# Substitutions in a minibinder against a pyridoxamine 5'-phosphate oxidase family protein

Target sequence: MDKEIKNKIETLLDQHRVMTIATLRPDGWPQATTVGYVNDGLTLYFLCGLDSQKAANIARDDRVSLTIDHDAPQVMEITGLSMAARAQPVTDRTEAEKVLRMLPMKYPPQASLPGPMPTPEQVRIFRVMPSVISVLDYSKGFGHTDLVTC

Starting minibinder, 63 residues: MSPSQRKINEIFLMNVALIIEQFLEKREESGGEGEVTALLLEEAIRRIRAAARFFSLLFGDDQ

Modelled complex:
Amino acid sequence: MDKEIKNKIETLLDQHRVMTIATLRPDGWPQATTVGYVNDGLTLYFLCGLDSQKAANIARDDRVSLTIDHDAPQVMEITGLSMAARAQPVTDRTEAEKVLRMLPMKYPPQASLPGPMPTPEQVRIFRVMPSVISVLDYSKGFGHTDLVTC
Amino acid sequence: MSPSQRKINEIFLMNVALIIEQFLEKREESGGEGEVTALLLEEAIRRIRAAARFFSLLFGDDQ
């Protein structure tokens, strides 16, 4: 992967806090939900409830798709990410505790929580590893997209 | 509400209670001045809203 495009992707990841992630229901319909995320390089993490539909979907079929963007005020300022990825549960306690420490740091310091965070046993944590990343950047031209294979 | 969602909600409410306690302590330390109290309350409200947004992301697809 080109270093310049990797840095651009990581910059976009740092500029956002939520993503829309699509998972596959047992009947083949997509389920799209908004989740908070953090990243370590190009590896993303998110949480959901232990008994959530998206956790059941991923257990059956680990293919996911996601977008990270915002409502740009000018069309030529449109930027964003679209990814094809696989999601796997985080089962290692050290990795789970790392994710739980990273999530509150995505929020401004004035939003810091004075009390406890959920424990790793109280939530489902997923590692999302992209296979293909589409990088939208309309500052390079209307509809400009760079496709990156991971 | 599922048992796991109920537990997450309890953790959220513990954080809200602590934010309110911190507001009351700061108000007492400042002598209860009206303008200072208003600023402290605005901060506490912002913190509660931020905590609510954070914890809402943990409940996902059940709406």

The site on the target, a pyridoxamine 5'-phosphate oxidase family protein, included a proline-rich loop from Leu113 to Pro118, a largely nonpolar patch around Gly36, Leu47, Leu103 and Tyr107, and a polar edge from Asp51 to Lys54. All structures and binding effects described here were predicted computationally and are not experimental findings.

In the starting model, the binder's first helix lay along the proline-rich loop, where binder Asn15 hydrogen-bonded to the backbone of target Gly115 and Pro116. The second helix brought Phe54, Leu57 and Leu58 to the nonpolar patch, and the tail reached the polar edge. Each variant was compared with its parent, the best design at that point.

## Ser4Gly

All told, the Ser4Gly variant was predicted to bind about as well as the parent. Ser4, in the binder's first helix, had rested against target Leu50 and hydrogen-bonded to target Asp51. Glycine has no side chain and kept no lasting contact, which suggested that this peripheral hydrogen bond was worth little. The starting design remained the parent.

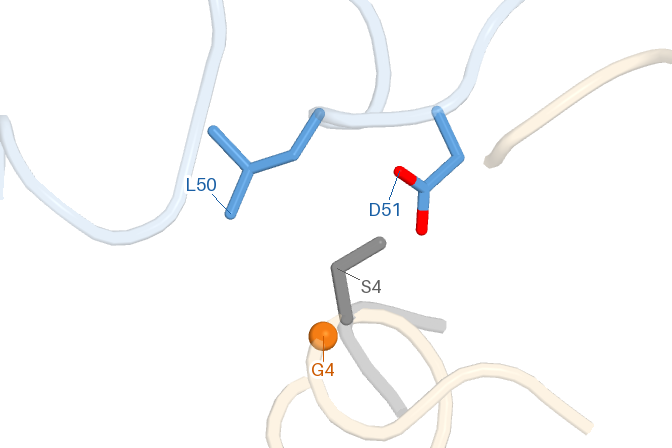
Ser4Gly, with the old side chain in gray, the new residue in orange, and target Leu50 and Asp51 in blue. Only one of the repeated predictions is pictured each time, with dashes for its possible hydrogen bonds; the text follows the consensus of the predictions, so the two can differ.

## Arg47Tyr

For predicted binding, Arg47Tyr was detrimental. Arg47, in the binder's second helix, had only grazed target Gln110, Ser112 and Pro114, yet the tyrosine variant could not be placed reliably on the target. A rigid ring may have suited the edge of this loop less well than a flexible, charged side chain, although such light contacts did not settle the cause. Arg47 stayed.

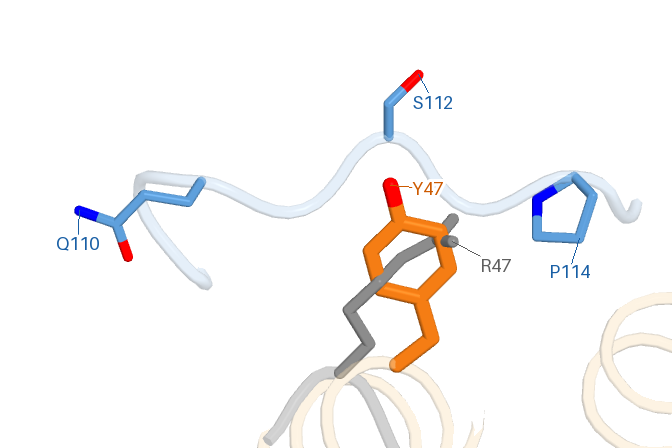
Arg47Tyr beside target Gln110, Ser112 and Pro114.

## Phe55Val

Phe55Val made predicted binding much weaker. From the second helix, binder Phe55 had leaned against target Leu113 and Pro118, and with valine no dependable binding arrangement emerged. Valine is shorter and less favorable in a helix, so it probably could not replace the ring's reach to the loop. The substitution was dropped.

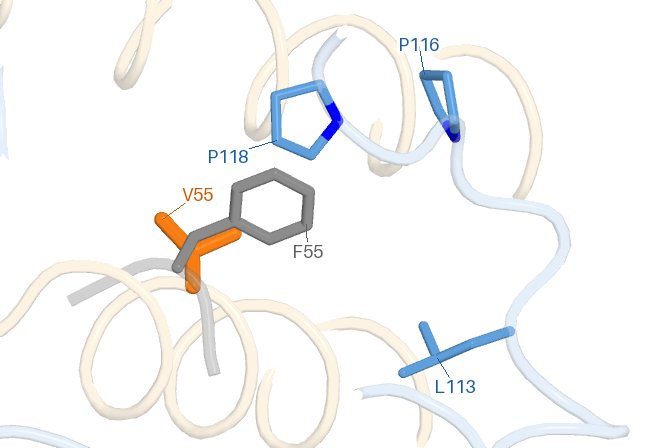
Phe55Val with target Leu113, Pro116 and Pro118.

## Leu18Trp

The Leu18Trp variant was modelled as a weaker binder than the parent. Binder Leu18, in the first helix, had sat against target Pro114, whereas the variant's position on the target was uncertain. The large indole may have been hard to accommodate where helix and loop met. The parent was kept.

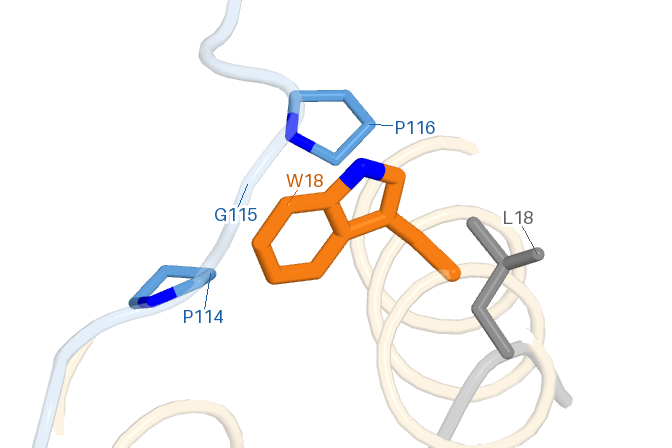
Leu18Trp near target Pro114, Gly115 and Pro116.

## Asp61Trp

The model's result for Asp61Trp was essentially unaltered binding. In the binder's tail, Asp61 had touched target Ser52, Gln53 and Lys54, with hydrogen bonds to the backbone of Gln53 and Lys54 and a salt bridge to Lys54.

Tryptophan held none of these, but binder Gln63 gained a backbone hydrogen bond with target Gln53. The tail seemed able to compensate by attaching in another way. The substitution was not carried forward.

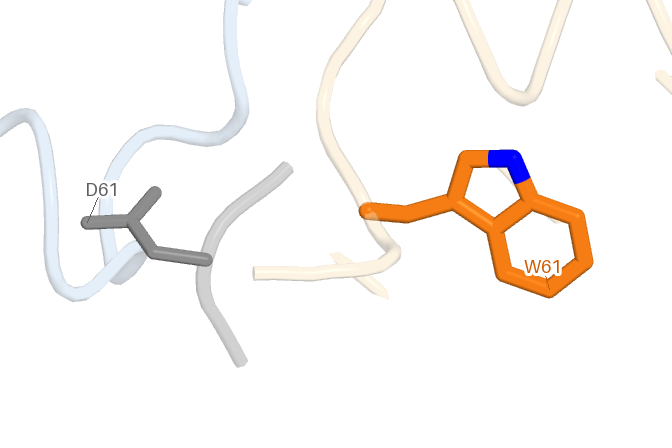
Asp61Trp, with the old binder laid onto the new pose and no target residue close enough to draw.

## Leu18Ala

For Leu18Ala, the predicted call was enhanced binding. Alanine still touched target Pro114 from the first helix, as leucine had, so the contact did not require a long side chain.

Taken with the tryptophan result, this suggested that a small residue let the helix settle more comfortably against the loop. Alanine's strong preference for helices may also have helped. This variant became the parent.

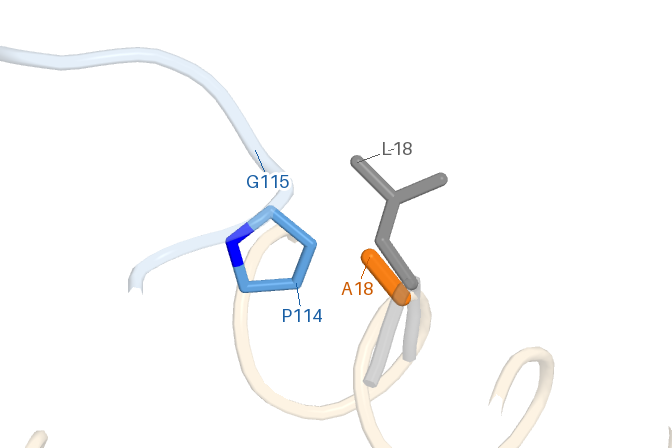
Leu18Ala beside target Pro114 and Gly115.

## Leu58His

Overall, the Leu58His variant was predicted to bind the target more strongly. In the parent, Leu58 near the end of the second helix had contacted target Gly36 and Leu103. Histidine preserved those contacts and added a hydrogen bond to target Tyr107, while its backbone hydrogen-bonded with that of target Cys48.

An imidazole ring offers both a flat packing surface and polar nitrogens, which plausibly suited a nonpolar patch containing a tyrosine hydroxyl. Leu58His was carried forward alongside Leu18Ala.

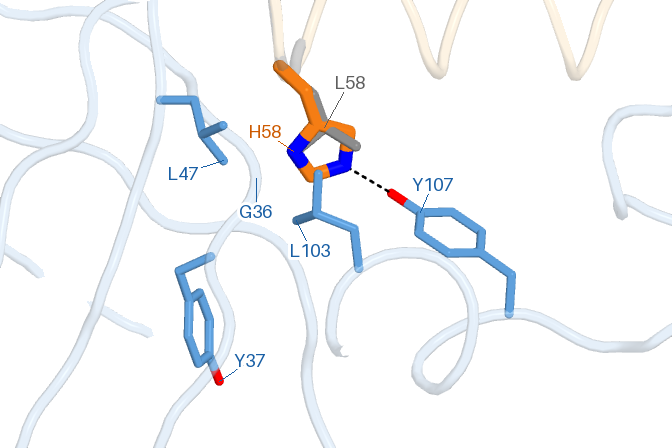
Leu58His among target Gly36, Tyr37, Leu47, Leu103 and Tyr107.

## Met14Leu

For computed binding, Met14Leu was strongly detrimental. Binder Met14, in the first helix, had lain against target Pro116, and the leucine variant yielded no convincing complex. Both residues are hydrophobic, but methionine is unbranched and flexible, and may have followed the proline ring in a way that leucine could not. Met14 was retained.

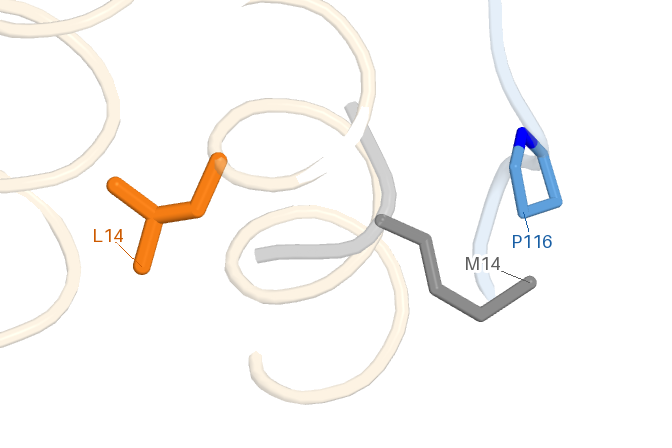
Met14Leu beside target Pro116, with the variant laid onto the earlier design's pose.

## Glu33Asp

Glu33Asp made predicted binding stronger. This position lay in the loop between the binder's helices, and neither residue made a persistent contact with the target.

The differences appeared elsewhere. The backbone of binder Gly60 gained a hydrogen bond to target Ser52, that of Asp62 to the backbone of target Gln53, and that of Gln63 to target Arg25. Binder Phe55 lost its contact with target Leu113. The shorter acid may have altered the connecting loop's conformation, but the contacts did not show how that would reach the tail. Glu33Asp joined Leu18Ala/Leu58His in the parent.

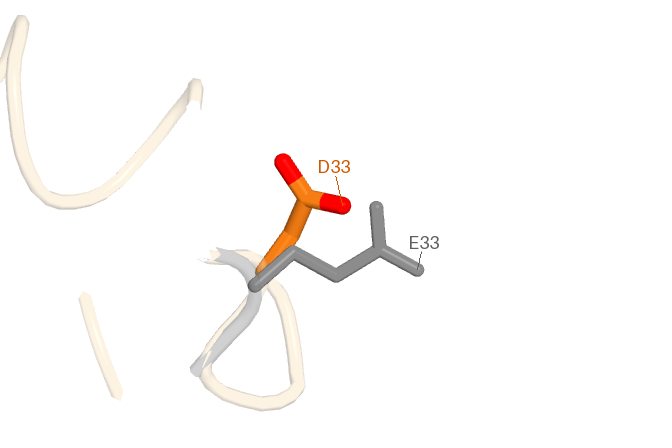
Glu33Asp, with the old binder laid onto the new pose and no target residue near enough to show.

## Val36Thr

The Val36Thr variant was about level with the parent in predicted binding. At this position in the binder's second helix, neither residue engaged the target consistently. Threonine resembles valine in size and branching, which probably made the exchange easy to tolerate. The parent was unchanged.

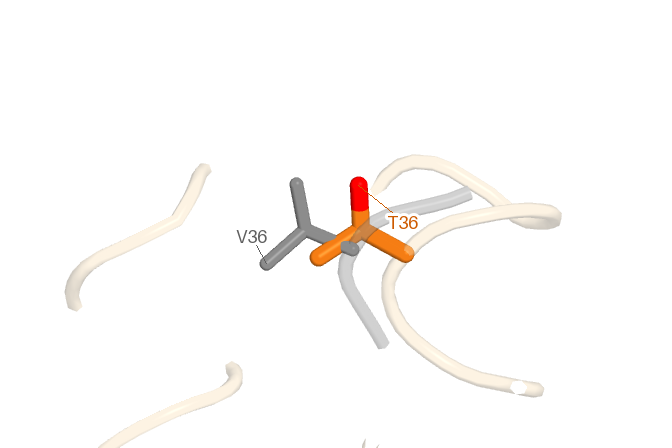
Val36Thr, with no target residue close enough to draw.

## His58Phe

The model returned impaired binding for His58Phe. Phenylalanine kept histidine's contacts with target Gly36 and Leu103 and the backbone bond with Cys48, and also packed against Tyr37, Leu47 and Tyr107. It could not, however, hydrogen-bond to Tyr107.

Contacts shifted elsewhere too. Binder Arg47 and Leu57 gained hydrogen bonds to the target backbone, while binder Gly60 and Asp61 lost theirs to target Ser52 and Asp51, respectively. Broader packing apparently did not make up for the polar contacts lost, and His58 stayed.

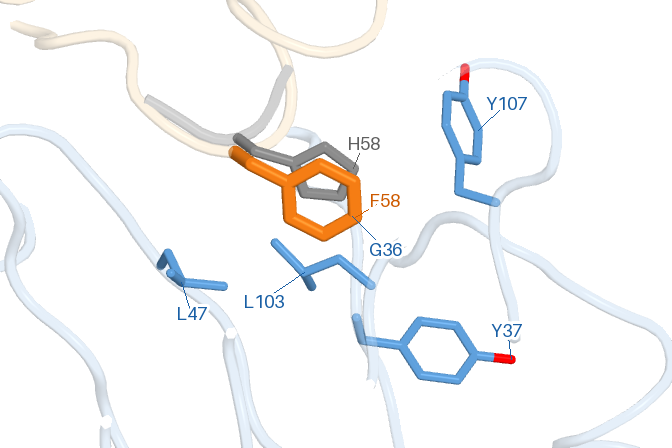
His58Phe among target Gly36, Tyr37, Leu47, Leu103 and Tyr107.

## His58Leu

For His58Leu, the prediction was sharply reduced binding. The original leucine touched target Gly36, Leu103 and Tyr107, but lacked the hydrogen bonds to Tyr107 and Cys48. Binder Phe59 also lost contact with target Met117, binder Gly60 lost its bond to target Ser52, and binder Leu57 traded packing against target Gly36 for a backbone bond.

This reversal supported the idea that histidine helped to seat the end of the helix and the adjoining tail. It was not adopted.

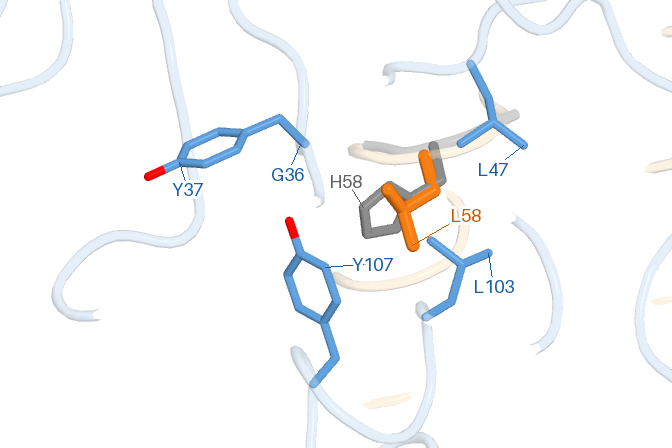
His58Leu with target Gly36, Tyr37, Leu47, Leu103 and Tyr107.

## Arg47Leu

All told, the Arg47Leu variant was expected to bind far more weakly. Leucine brushed target Ser112 and Leu113, where arginine had brushed Gln110, Ser112 and Pro114. Target Leu113 gained a contact with binder Ala51 but lost those with binder Asn15 and Phe54, and binder His58 lost its hydrogen bond to target Tyr107.

Arginine therefore seemed to matter indirectly, perhaps by influencing how the target loop lay against the helices. The parent was kept.

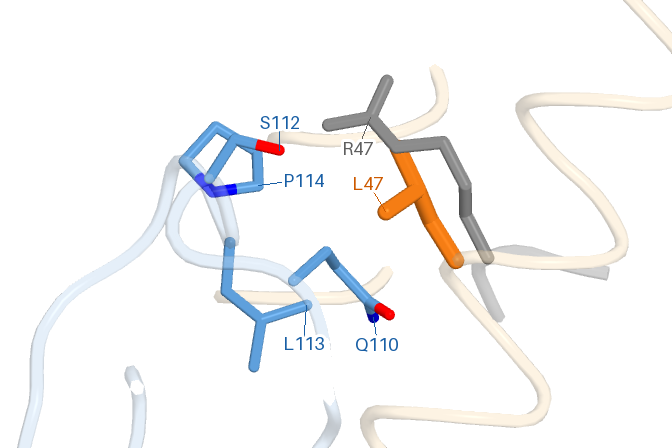
Arg47Leu near target Gln110, Ser112, Leu113 and Pro114.

## Arg47His

For modelled binding, Arg47His was highly detrimental. Arginine's glancing contacts with the target loop gave way to a complex too uncertain to interpret. Tyrosine, leucine and histidine all lack arginine's combination of flexible reach and dependable positive charge, so either property could have mattered. Arg47 was again retained.

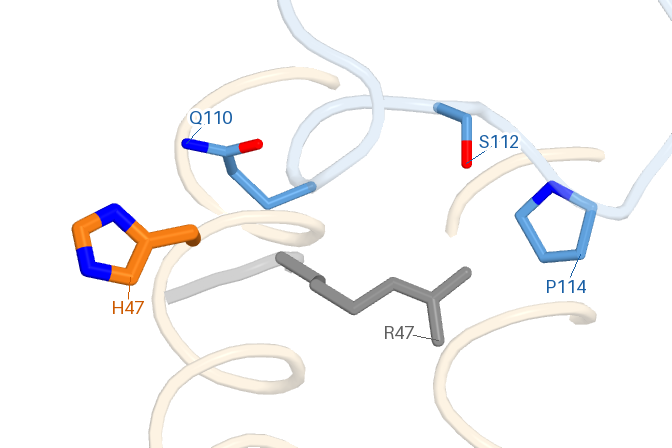
Arg47His with target Gln110, Ser112 and Pro114, the variant laid onto the earlier design's pose.

## Ile11Ser

Ile11Ser made computed binding weaker. From the first helix, binder Ile11 had covered target Pro116, Met117 and Pro118, whereas serine only skimmed Pro116. The hydrogen bond from binder Ser4 to target Asp51 also disappeared. Since Ser4Gly had earlier removed that bond without evident cost, the lost hydrophobic cover was the likelier cause. Ile11 stayed.

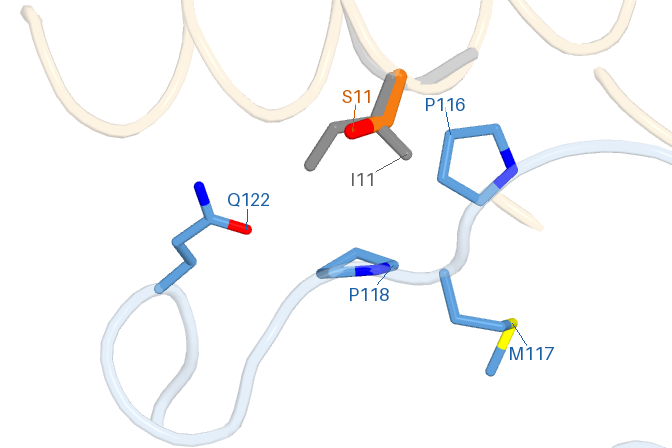
Ile11Ser with target Pro116, Met117, Pro118 and Gln122.

## His58Trp

The His58Trp variant was a weaker predicted binder than the parent. Tryptophan kept the hydrogen bond to target Tyr107 and spread beyond Gly36 and Leu103 to Tyr37, Val38 and Leu47, but lacked the backbone bond with Cys48. Binder Phe55 regained target Leu113 and binder Asp61 bonded to the backbone of target Gly49, while binder Gly60 and Asp62 lost backbone bonds to target Ser52 and Gln53, respectively.

A bond to Tyr107 was thus apparently not sufficient, and the larger ring may have displaced the tail. The substitution was dropped.

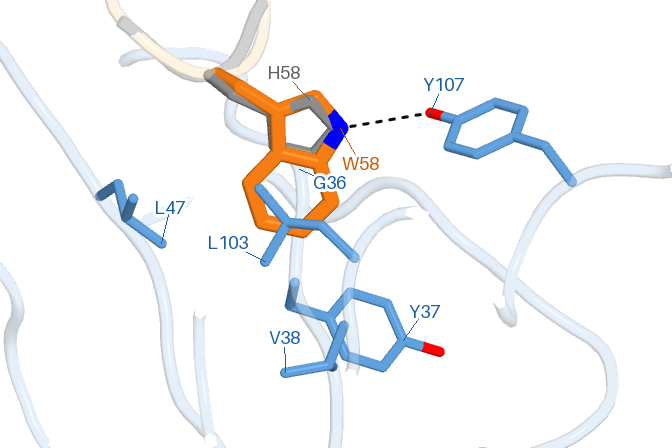
His58Trp among target Gly36, Tyr37, Val38, Leu47, Leu103 and Tyr107.

## Leu18Ala/Glu33Asp/Leu58His

The best design carried Leu18Ala/Glu33Asp/Leu58His. It was predicted to bind far better than the starting design, with a confidently modelled interface.

Final sequence: MSPSQRKINEIFLMNVAAIIEQFLEKREESGGDGEVTALLLEEAIRRIRAAARFFSLHFGDDQ

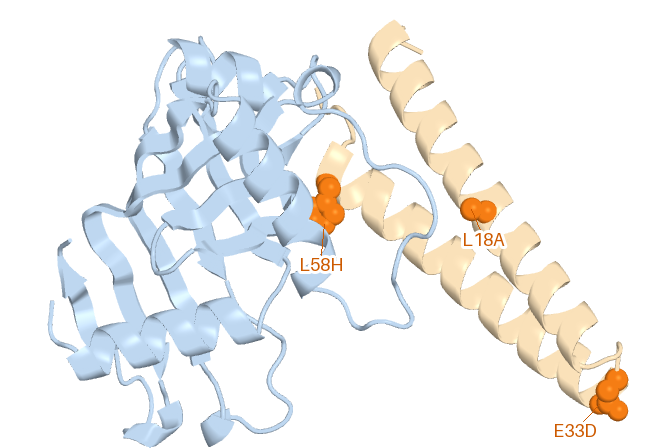
The final complex, with the target in pale blue, the binder in pale orange, and the side chains that differ from the start as orange spheres.

## What this target wants from a binder

Along the target's proline-rich loop, the predictions favored nonpolar binder side chains of particular shapes: isoleucine at 11, flexible methionine at 14, small alanine at 18 and aromatic phenylalanine at 55. Binder Asn15 supplied hydrogen bonds to the loop's backbone, although it was never varied.

At the nonpolar patch, they favored histidine at binder position 58, the only residue tried there that bonded to both target Tyr107 and the Cys48 backbone. Binder Phe54, Leu57 and Phe59, also never varied, provided the surrounding packing. The tail met the polar edge largely through hydrogen bonds involving backbone atoms, with a salt bridge from binder Asp62 to target Lys54. Binder Arg47 and Asp33 were preferred despite having little or no direct contact.

The predictions argued against shrinking binder position 11 to serine or 55 to valine, branching at 14, bulk at 18, and replacing Arg47 or His58. At position 58 in particular, they favored a compact hydrogen-bonding ring over a larger one that touched more of the target.